Substitutions in an antibody Fv modelled against a Coralloluteibacterium DUF1876 protein

The target was the DUF1876 domain-containing protein from Coralloluteibacterium: MTERFTRHETYEDYAITIRAHRAEADAAWELRVDIANPEGVRCMPAQRIANVEGASREDVAEVGLEQARILVYEFQKYGLEHQSRPPAED

The starting Fv, numbered sequentially along each chain, was: VH: EVQLVESGGGLVQPGGSLRLSCAASGFRSRFSTMDWVRQAPGKGLEWVADVNPLTGSKIYNQRFKGRFTLSVDRSKNTLYLQMNSLRAEDTAVYYCARDPLFYYYFEYWGQGTLVTVSS VL: DIQMTQSPSSLSASVGDRVTITCKASQDISHFLAWYQQKPGKAPKLLIYSADKLQTGVPSRFSGSGSGTDFTLTISSLQPEDFATYYCQQVDDTPTTFGQGTKVEIK

A model of the two together, with the target as the first chain:
């Protein structure tokens, strides 16, 4: 039986939606992470994370949230300019 | 200076195995994927697989259904592609590619390494 | 998987011509599309990202437009160094997929 759950979070006024699924109760999870800016517009491609393990759904969701928070921080700091001009930071 | 250098290509018989390497240097961010993209002679581009070094997540194009596996040596900043059960249609130039922000807009590419699967 | 269909598959043009290449996605991909240029024996080079944003170092004669399913790469005045094969790529969903390419040749 496919298992699914969805988690909604807000970080720095960005909307983060985590959709998780697995084929069976003892399988690892696959996550899709969607991020929208404060205006509700998708600002970056959907992120996928495979083979996520965790004792609870909260632990699984936290893997996606960690990545989303990093991406929001990088997006706010650099926008898409980061892709063409890597920052000279430690 | 950002560099991606592939190695490990060569001639191999059908059914054989080969391990490709991609050594990365000059990258200061740990937040990008490292990807394999291939191109058969005279054909277009096909994404193979990537690893997210932040999470360790590995995602494969299902077309290669268990024949290819990724591994990472973090100490050498090197991505490996283990290719097993090789077939003639796997003949291609294999590129290592990278987008600094997980968006798959591949700004950085290596020179490619040729894999030829032939009797 | 999202299928990307490019047209034309090849074209011949003269230096100074305006060249237009189209790319159609099998589903709405918003603005999550890139264009690449590839010359023989070389790796692809990123030209355009996010449908219409010019990568640093790419000449301004290149431009991209479109959203949803229909996208266009335009070269406003073709130069001798622009003879190459061009690929579109969607990045909205995994696996990321490429069009079959458009070869631009000198007439």
């Amino acid at each position: 039986m496919t298992e699914r759950f969805t988690r909604h979070e807000t970080y720095e006024d960005y909307a983060i939606t985590i959709r998780a699924h697995r084929a069976e109760a003892d399988a690892a999870w696959e996550l899709r992470v969607d991020i929208a800016n404060p205006e509700g517009v998708r600002c970056m491609p959907a992120q996928r994370i495979a083979n996520v393990e965790g004792a609870s759904r909260e632990d699984v969701a936290e893997v996606g949230l960690e990545q989303a928070r990093i991406l929001v921080y990088e997006f706010q700091k650099y926008g898409l300019e980061h892709q063409s001009r890597p920052p000279a930071e430690d | 200076e950002v560099q991606l250098v592939e190695s490990g290509g060569g001639l191999v018989q059908p059914g054989g195995s080969l391990r490709l390497s991609c050594a990365a240097s000059g990258f200061r961010s740990r937040f990008s994927t490292m990807d394999w993209v291939r191109q058969a002679p005279g054909k277009g581009l096909e994404w193979v697989a990537d690893v997210n070094p932040l999470t360790g997540s590995k995602i494969y194009n299902q077309r290669f259904k268990g024949r290819f596996t990724l591994s990472v040596d973090r100490s050498k900043n090197t991505l490996y592609l283990q290719m097993n059960s090789l077939r003639a249609e796997d003949t291609a130039v294999y590129y290592c590619a990278r987008d600094p922000l997980f968006y798959y807009y591949f700004e950085y590419w290596g020179q490619g390494t040729l894999v030829t699967v032939s009797s | 998987d999202i299928q990307m269909t490019q047209s034309p598959s090849s074209l011949s043009a003269s230096v100074g011509d305006r060249v237009t290449i189209t790319c159609k996605a099998s589903q709405d991909i918003s603005h999550f599309l890139a264009w690449y240029q590839q010359k023989p024996g070389k790796a692809p080079k990123l030209l355009i990202y996010s449908a219409d944003k010019l990568q640093t170092g790419v000449p301004s004669r290149f431009s991209g437009s479109g959203s949803g399913t229909d996208f266009t790469l335009t070269i406003s005045s073709l130069q001798p160094e622009d003879f190459a094969t061009y690929y579109c790529q969607q990045v909205d969903d995994t696996p990321t997929t490429f069009g079959q390419g458009t070869k631009v040749e000198i007439k």

Nothing here rests on a binding measurement, and every structure and outcome is a prediction.

Light F32Y/S50R/D92G was predicted to be strongly deleterious relative to the starting design, which remained the incumbent. Light Phe32 in CDR-L1 had rested against the target's Arg42, Met44 and Pro45, light Asp92 in CDR-L3 had formed a salt bridge with Arg42, and light Ser50 had grazed Leu80. The variant could not be placed reliably. Removing an acid and adding a base may have suited this arginine-bearing target poorly.

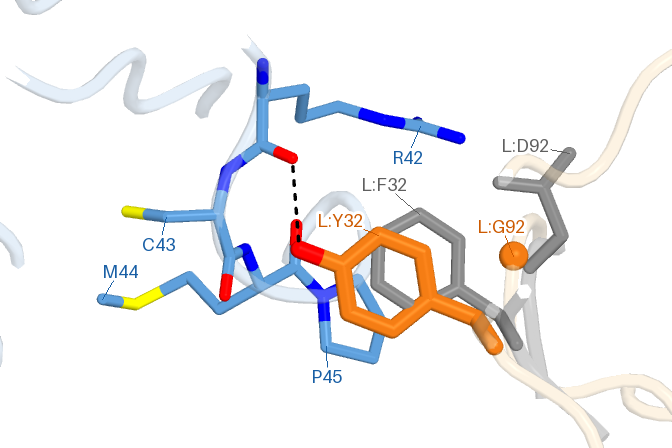
Light F32Y and D92G near target Arg42, Met44 and Pro45, with old side chains in gray, new ones in orange and target residues in blue. Dashes in these pictures mark polar contacts in a single prediction; the text goes by what most predictions agree on, which may be fewer bonds.

Heavy F31N/N52I/F102L came out as deleterious. Heavy Asn31 in CDR-H1 only brushed the target's helical Ile70 and Glu74, where phenylalanine had packed, and heavy Ile52 could not keep the asparagine's hydrogen bond to Gln67. Heavy Leu102 retained target Leu71 and added a backbone hydrogen bond to Gln47, but the pose moved and heavy Ser57 lost Ile49 and Ala50. Swapping polar and nonpolar character along the helix probably hurt.

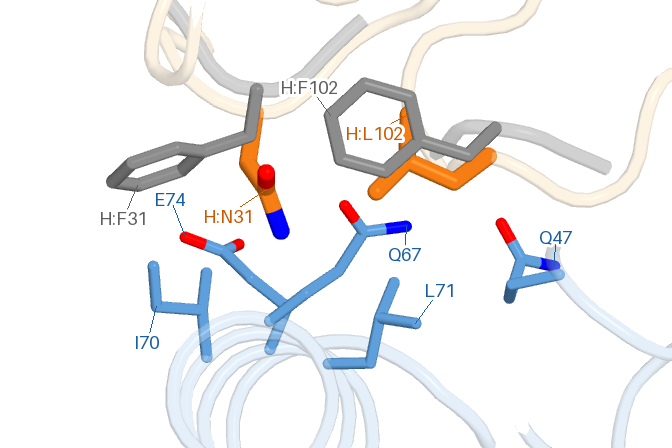
Heavy F102L and F31N with target Gln47, Gln67, Ile70, Leu71 and Glu74.

Light D92E/T94D was predicted to be neutral and was not kept. The longer light Glu92 formed salt bridges with target Arg32 as well as Arg42, and light Asp94 lay against Arg48, which threonine had hardly reached. This basic patch apparently tolerated extra acid without rewarding it.

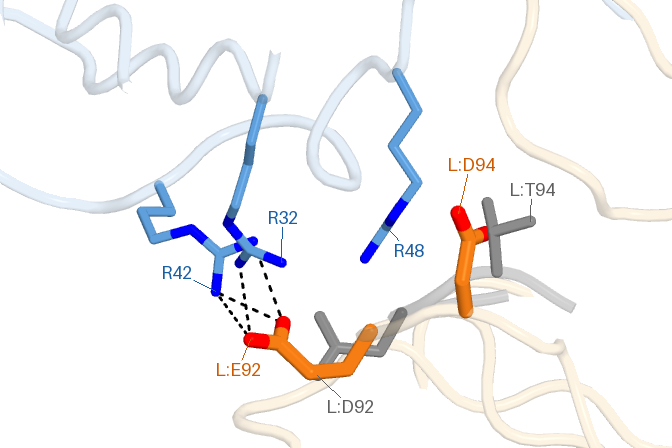
Light D92E and T94D with target Arg32, Arg42 and Arg48.

Heavy Y103F with light S30R was predicted to be beneficial and became the incumbent. Heavy Phe103 in CDR-H3 kept the tyrosine's contacts with target Met44, Pro45 and Leu80 and added Phe75. Nearby, heavy Pro100 gained Leu80 and heavy Leu101 gained Phe75. Light Arg30 brought a positive charge close to target Arg42, where serine had made no lasting contact. Shedding a hydroxyl in a hydrophobic site seems the likelier source of the gain, though neither substitution was tried alone.

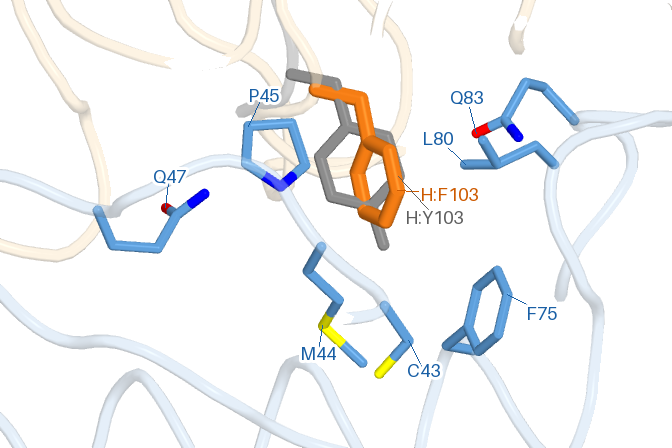
Heavy Y103F among target Met44, Pro45, Phe75 and Leu80.

For heavy L101Y with light F32Y/D92L, the prediction was strongly deleterious. No dependable pose emerged. Heavy Leu101 had nestled against target Leu71, Glu74, Phe75 and Leu80, light Phe32 had covered the loop from Arg42 to Pro45, and light Asp92 had paired with Arg42. The variant put hydroxyls into largely nonpolar sites and removed that charge pair, any of which could have mattered.

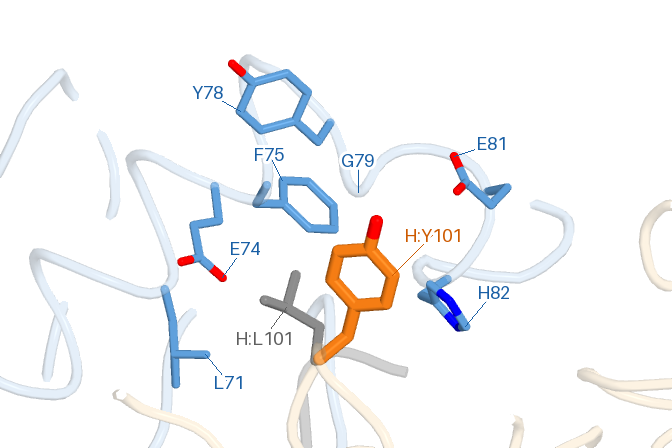
Heavy L101Y near target Leu71, Glu74 and Phe75.

Heavy R28M with light Y49K/T94Y was also predicted to be strongly deleterious. Light Tyr49, a framework residue, had packed against target Leu80, whereas lysine made no stable contact. Heavy Met28 gave up a marginal touch on Pro87, and light Tyr94 leaned on Arg48. The pose shifted, with heavy Pro100 losing target Leu80 and Gln83 and heavy Leu101 losing Leu71. The light Tyr49 ring may have helped seat CDR-H3.

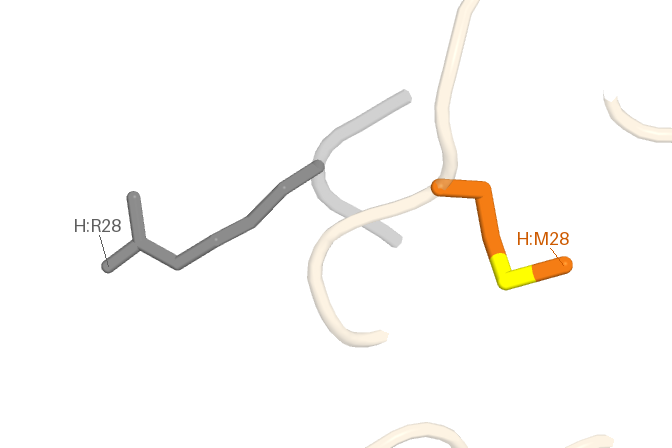
Heavy R28M, with the old binder overlaid on the new pose and no target residue near enough to draw.

Heavy S29F/T55I with light V91I gave a strongly deleterious prediction. Heavy Thr55 in CDR-H2 had packed against target Ile49, light Val91 had skimmed Pro45, and heavy Ser29 had no regular partner. All grew larger and more hydrophobic, and the model found no convincing placement. These modest contacts did not explain so large an effect.

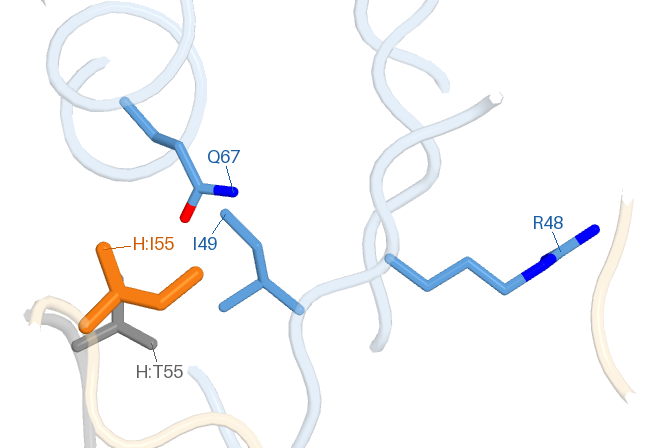
Heavy T55I near target Arg48, Ile49 and Gln67, with the variant overlaid on the earlier design's pose.

Heavy F103L with light D92Y/T94S was predicted to be deleterious. Heavy Leu103 held only target Pro45, giving up Met44, Phe75 and Leu80, which suggests that the site needed a ring's breadth. Light Tyr92 kept a backbone hydrogen bond to Arg42 but lost the salt bridge. A new hydrogen bond from light Ser94 to Arg48 and a pairing of light Asp93 with Arg42 evidently did not compensate.

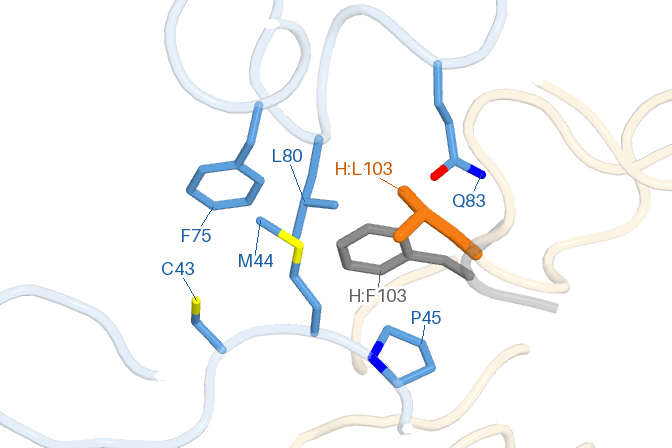
Heavy F103L with target Met44, Pro45, Phe75 and Leu80.

The prediction for light V91M/D93K was strongly deleterious. Light Asp93 had formed salt bridges with Arg32 and Arg48 on the target's strands, while light Val91 had only skimmed Pro45. The variant had no credible pose. Repulsion between lysine and those arginines is a natural explanation, although the longer methionine may have contributed.

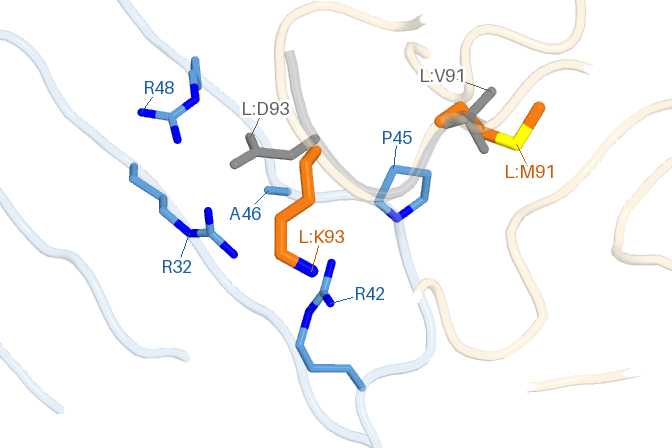
Light D93K and V91M near target Arg32, Pro45 and Arg48, with the variant overlaid on the earlier design's pose.

Heavy K58E with light F32Y was predicted to be strongly deleterious. Heavy Lys58 had been in slight contact with target Ala50, whereas light Phe32 had lain across Arg42, Cys43, Met44 and Pro45. As in the earlier variants containing light F32Y, the pose was unresolved. The recurrence suggests that this loop disfavored the hydroxyl, though the substitution always had company.

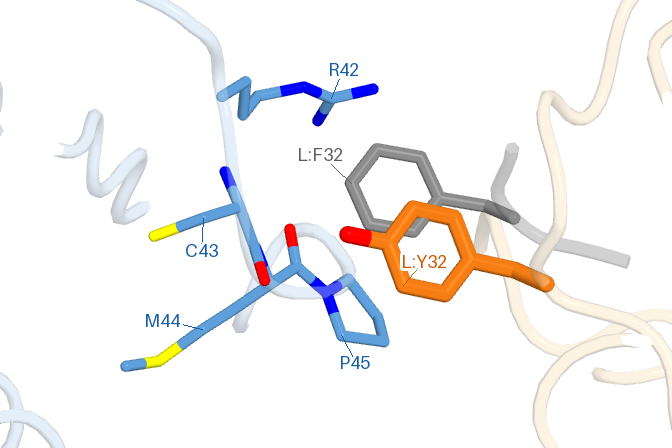
Light F32Y beside target Arg42, Cys43, Met44 and Pro45.

Heavy R30D/E107D proved strongly deleterious in the model. Neither original residue had a persistent target contact in the incumbent. Heavy Asp30 likewise had none, and heavy Asp107 just grazed target Gln83 and Ser84. The losses lay elsewhere, as heavy Pro100 left Leu80 and heavy Leu101 left Leu71 and Phe75. An indirect effect on the binder's loops is possible, but the local contacts offered no explanation.

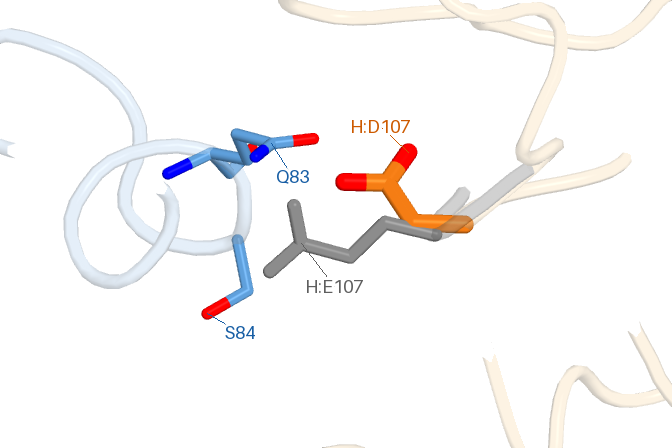
Heavy E107D near target Gln83 and Ser84.

Heavy I59L/L101Y was predicted to be deleterious. Heavy Leu59 kept target Arg48 but lost Ala50. Heavy Tyr101 kept Glu74 but left Leu71, Phe75 and Leu80, lying instead against His82 and Ser84 and hydrogen bonding to the Ser84 backbone. Heavy Pro100 and Phe103 also lost Leu80. Tyrosine seemed to fit the leucine's hydrophobic site poorly, and new peripheral contacts did not make up for it.

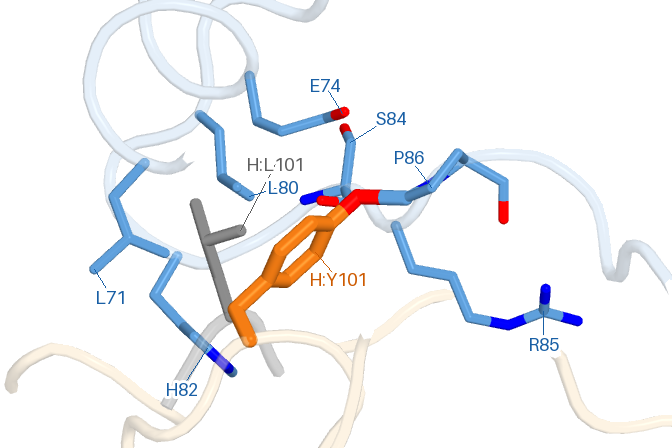
Heavy L101Y with target Leu71, Glu74, Leu80, His82 and Ser84.

Heavy F31L/T55I was predicted to be beneficial and took over as the incumbent. The partners were unchanged, with heavy Leu31 against target Ile70 and Glu74 and heavy Ile55 against Ile49. Aliphatic side chains may simply have matched these isoleucines better. Since T55I was acceptable here, its earlier poor showing probably involved heavy S29F or light V91I.

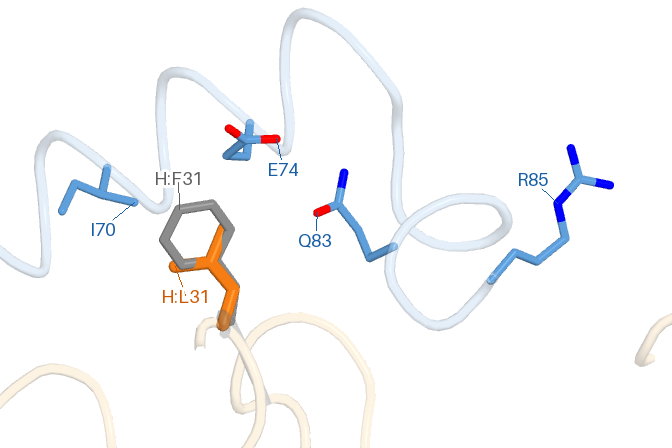
Heavy F31L near target Ile70 and Glu74.

Heavy L101N/F103N with light D93W had a strongly deleterious predicted effect. Heavy Leu101 and Phe103 had together covered the target's Met44, Pro45, Leu71, Phe75 and Leu80, a surface ill suited to small polar amides. Tryptophan also removed the charge that light Asp93 had offered Arg32 and Arg48. No trustworthy pose remained, plausibly because both kinds of anchor were gone.

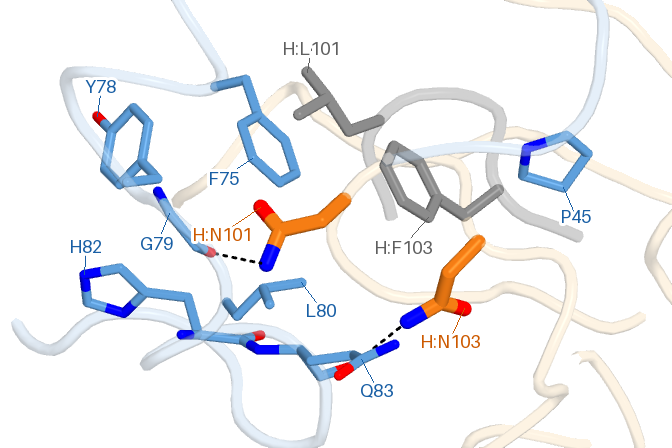
Heavy L101N and F103N near target Pro45, Phe75 and Leu80.

Heavy P53L/L54R/E107D was predicted to be beneficial and became the incumbent. Heavy Leu54 in CDR-H2 had only brushed target Ile70, whereas arginine packed against it and hydrogen bonded to Gln67, as suits a long side chain with a polar tip. Heavy position 53 stayed out of steady contact, and heavy Asp107 lost the hydrogen bond that glutamate had made to Ser84 in the preceding incumbent. The arginine is thus the most plausible contributor. Tolerance of E107D here also cast suspicion on heavy R30D in the earlier pair.

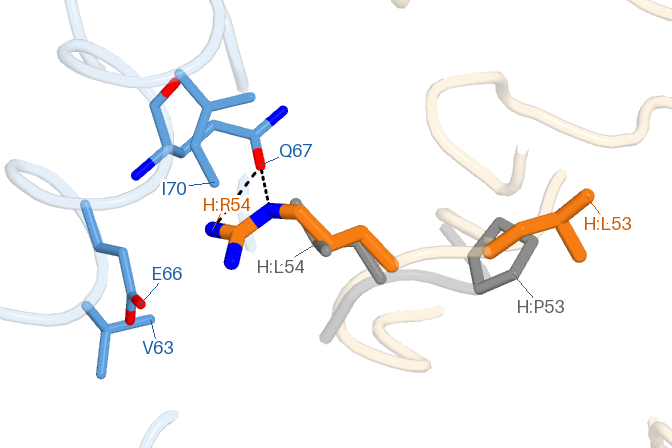
Heavy L54R and P53L with target Val63, Glu66, Gln67 and Ile70.

Heavy F27L/R28G/I55P was predicted to be strongly deleterious. Heavy Ile55 had packed against target Ile49, heavy Arg28 had barely reached Asp90, and heavy Phe27 had no consistent contact. The variant did not settle into a reliable pose. Glycine loosens a backbone and proline constrains it, so CDR-H1 or CDR-H2 may have changed shape.

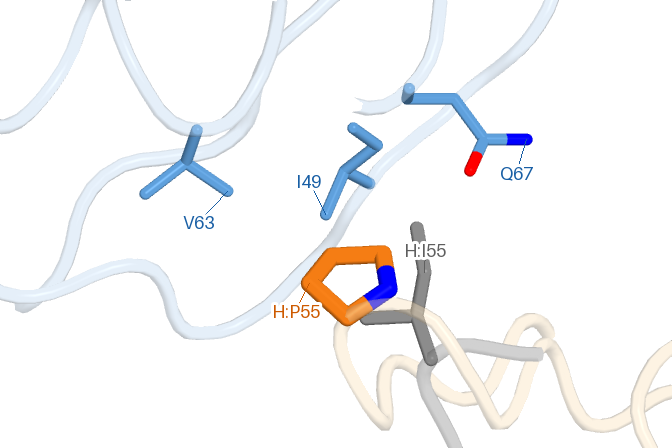
Heavy I55P near target Ile49, Val63 and Gln67.

Heavy I59V/Y105H with light D92F came out as strongly deleterious. The shorter heavy Val59 lost target Ala50 and scarcely met Arg48, and heavy His105 gave up the tyrosine's packing against Leu80. Light Phe92 kept the backbone hydrogen bond to Arg42 but not the salt bridge. Heavy Tyr104 picked up Pro45 and Gln47, apparently too little to offset losses spread across the interface.

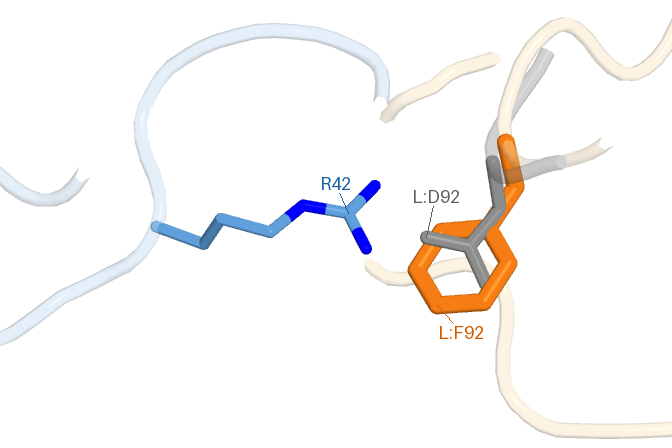
Light D92F beside target Arg42.

The best design overall carried heavy F31L/P53L/L54R/T55I/Y103F/E107D and light S30R. It was predicted to be far better than the start, with a confidently modelled interface: VH: EVQLVESGGGLVQPGGSLRLSCAASGFRSRLSTMDWVRQAPGKGLEWVADVNLRIGSKIYNQRFKGRFTLSVDRSKNTLYLQMNSLRAEDTAVYYCARDPLFFYYFDYWGQGTLVTVSS VL: DIQMTQSPSSLSASVGDRVTITCKASQDIRHFLAWYQQKPGKAPKLLIYSADKLQTGVPSRFSGSGSGTDFTLTISSLQPEDFATYYCQQVDDTPTTFGQGTKVEIK

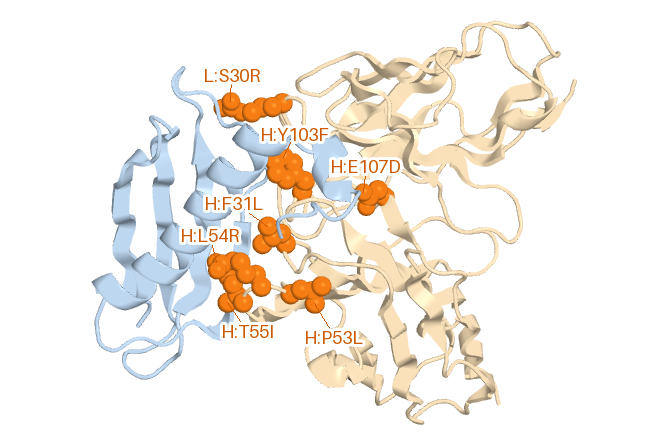
The whole final complex, with the target in pale blue, the binder in pale orange and the side chains that differ from the start as orange spheres.

Because substitutions always came in groups, the preferences at single positions are inferences. The predictions favored nonpolar coverage of the target's Met44, Pro45, Leu71, Phe75 and Leu80, with leucine at heavy 101 and phenylalanine at heavy 103 and light 32. Tyrosines at heavy 105 and light 49 flanked Leu80. Toward target Arg32, Arg42 and Arg48 they favored acids, with aspartate at light 93 and either aspartate or glutamate at light 92. Along the target's helix and the strand from Arg48 to Ala50, they favored leucine at heavy 31, isoleucine at heavy 55 and 59, and an arginine at heavy 54 able to reach Gln67.

The predictions went against variants that put tyrosine at light 32 or heavy 101, shrank heavy 103 or made it an asparagine, removed either CDR-L3 acid, or gave up the packing around target Leu80. New contacts at the rim did not rescue a variant that had loosened this hydrophobic center.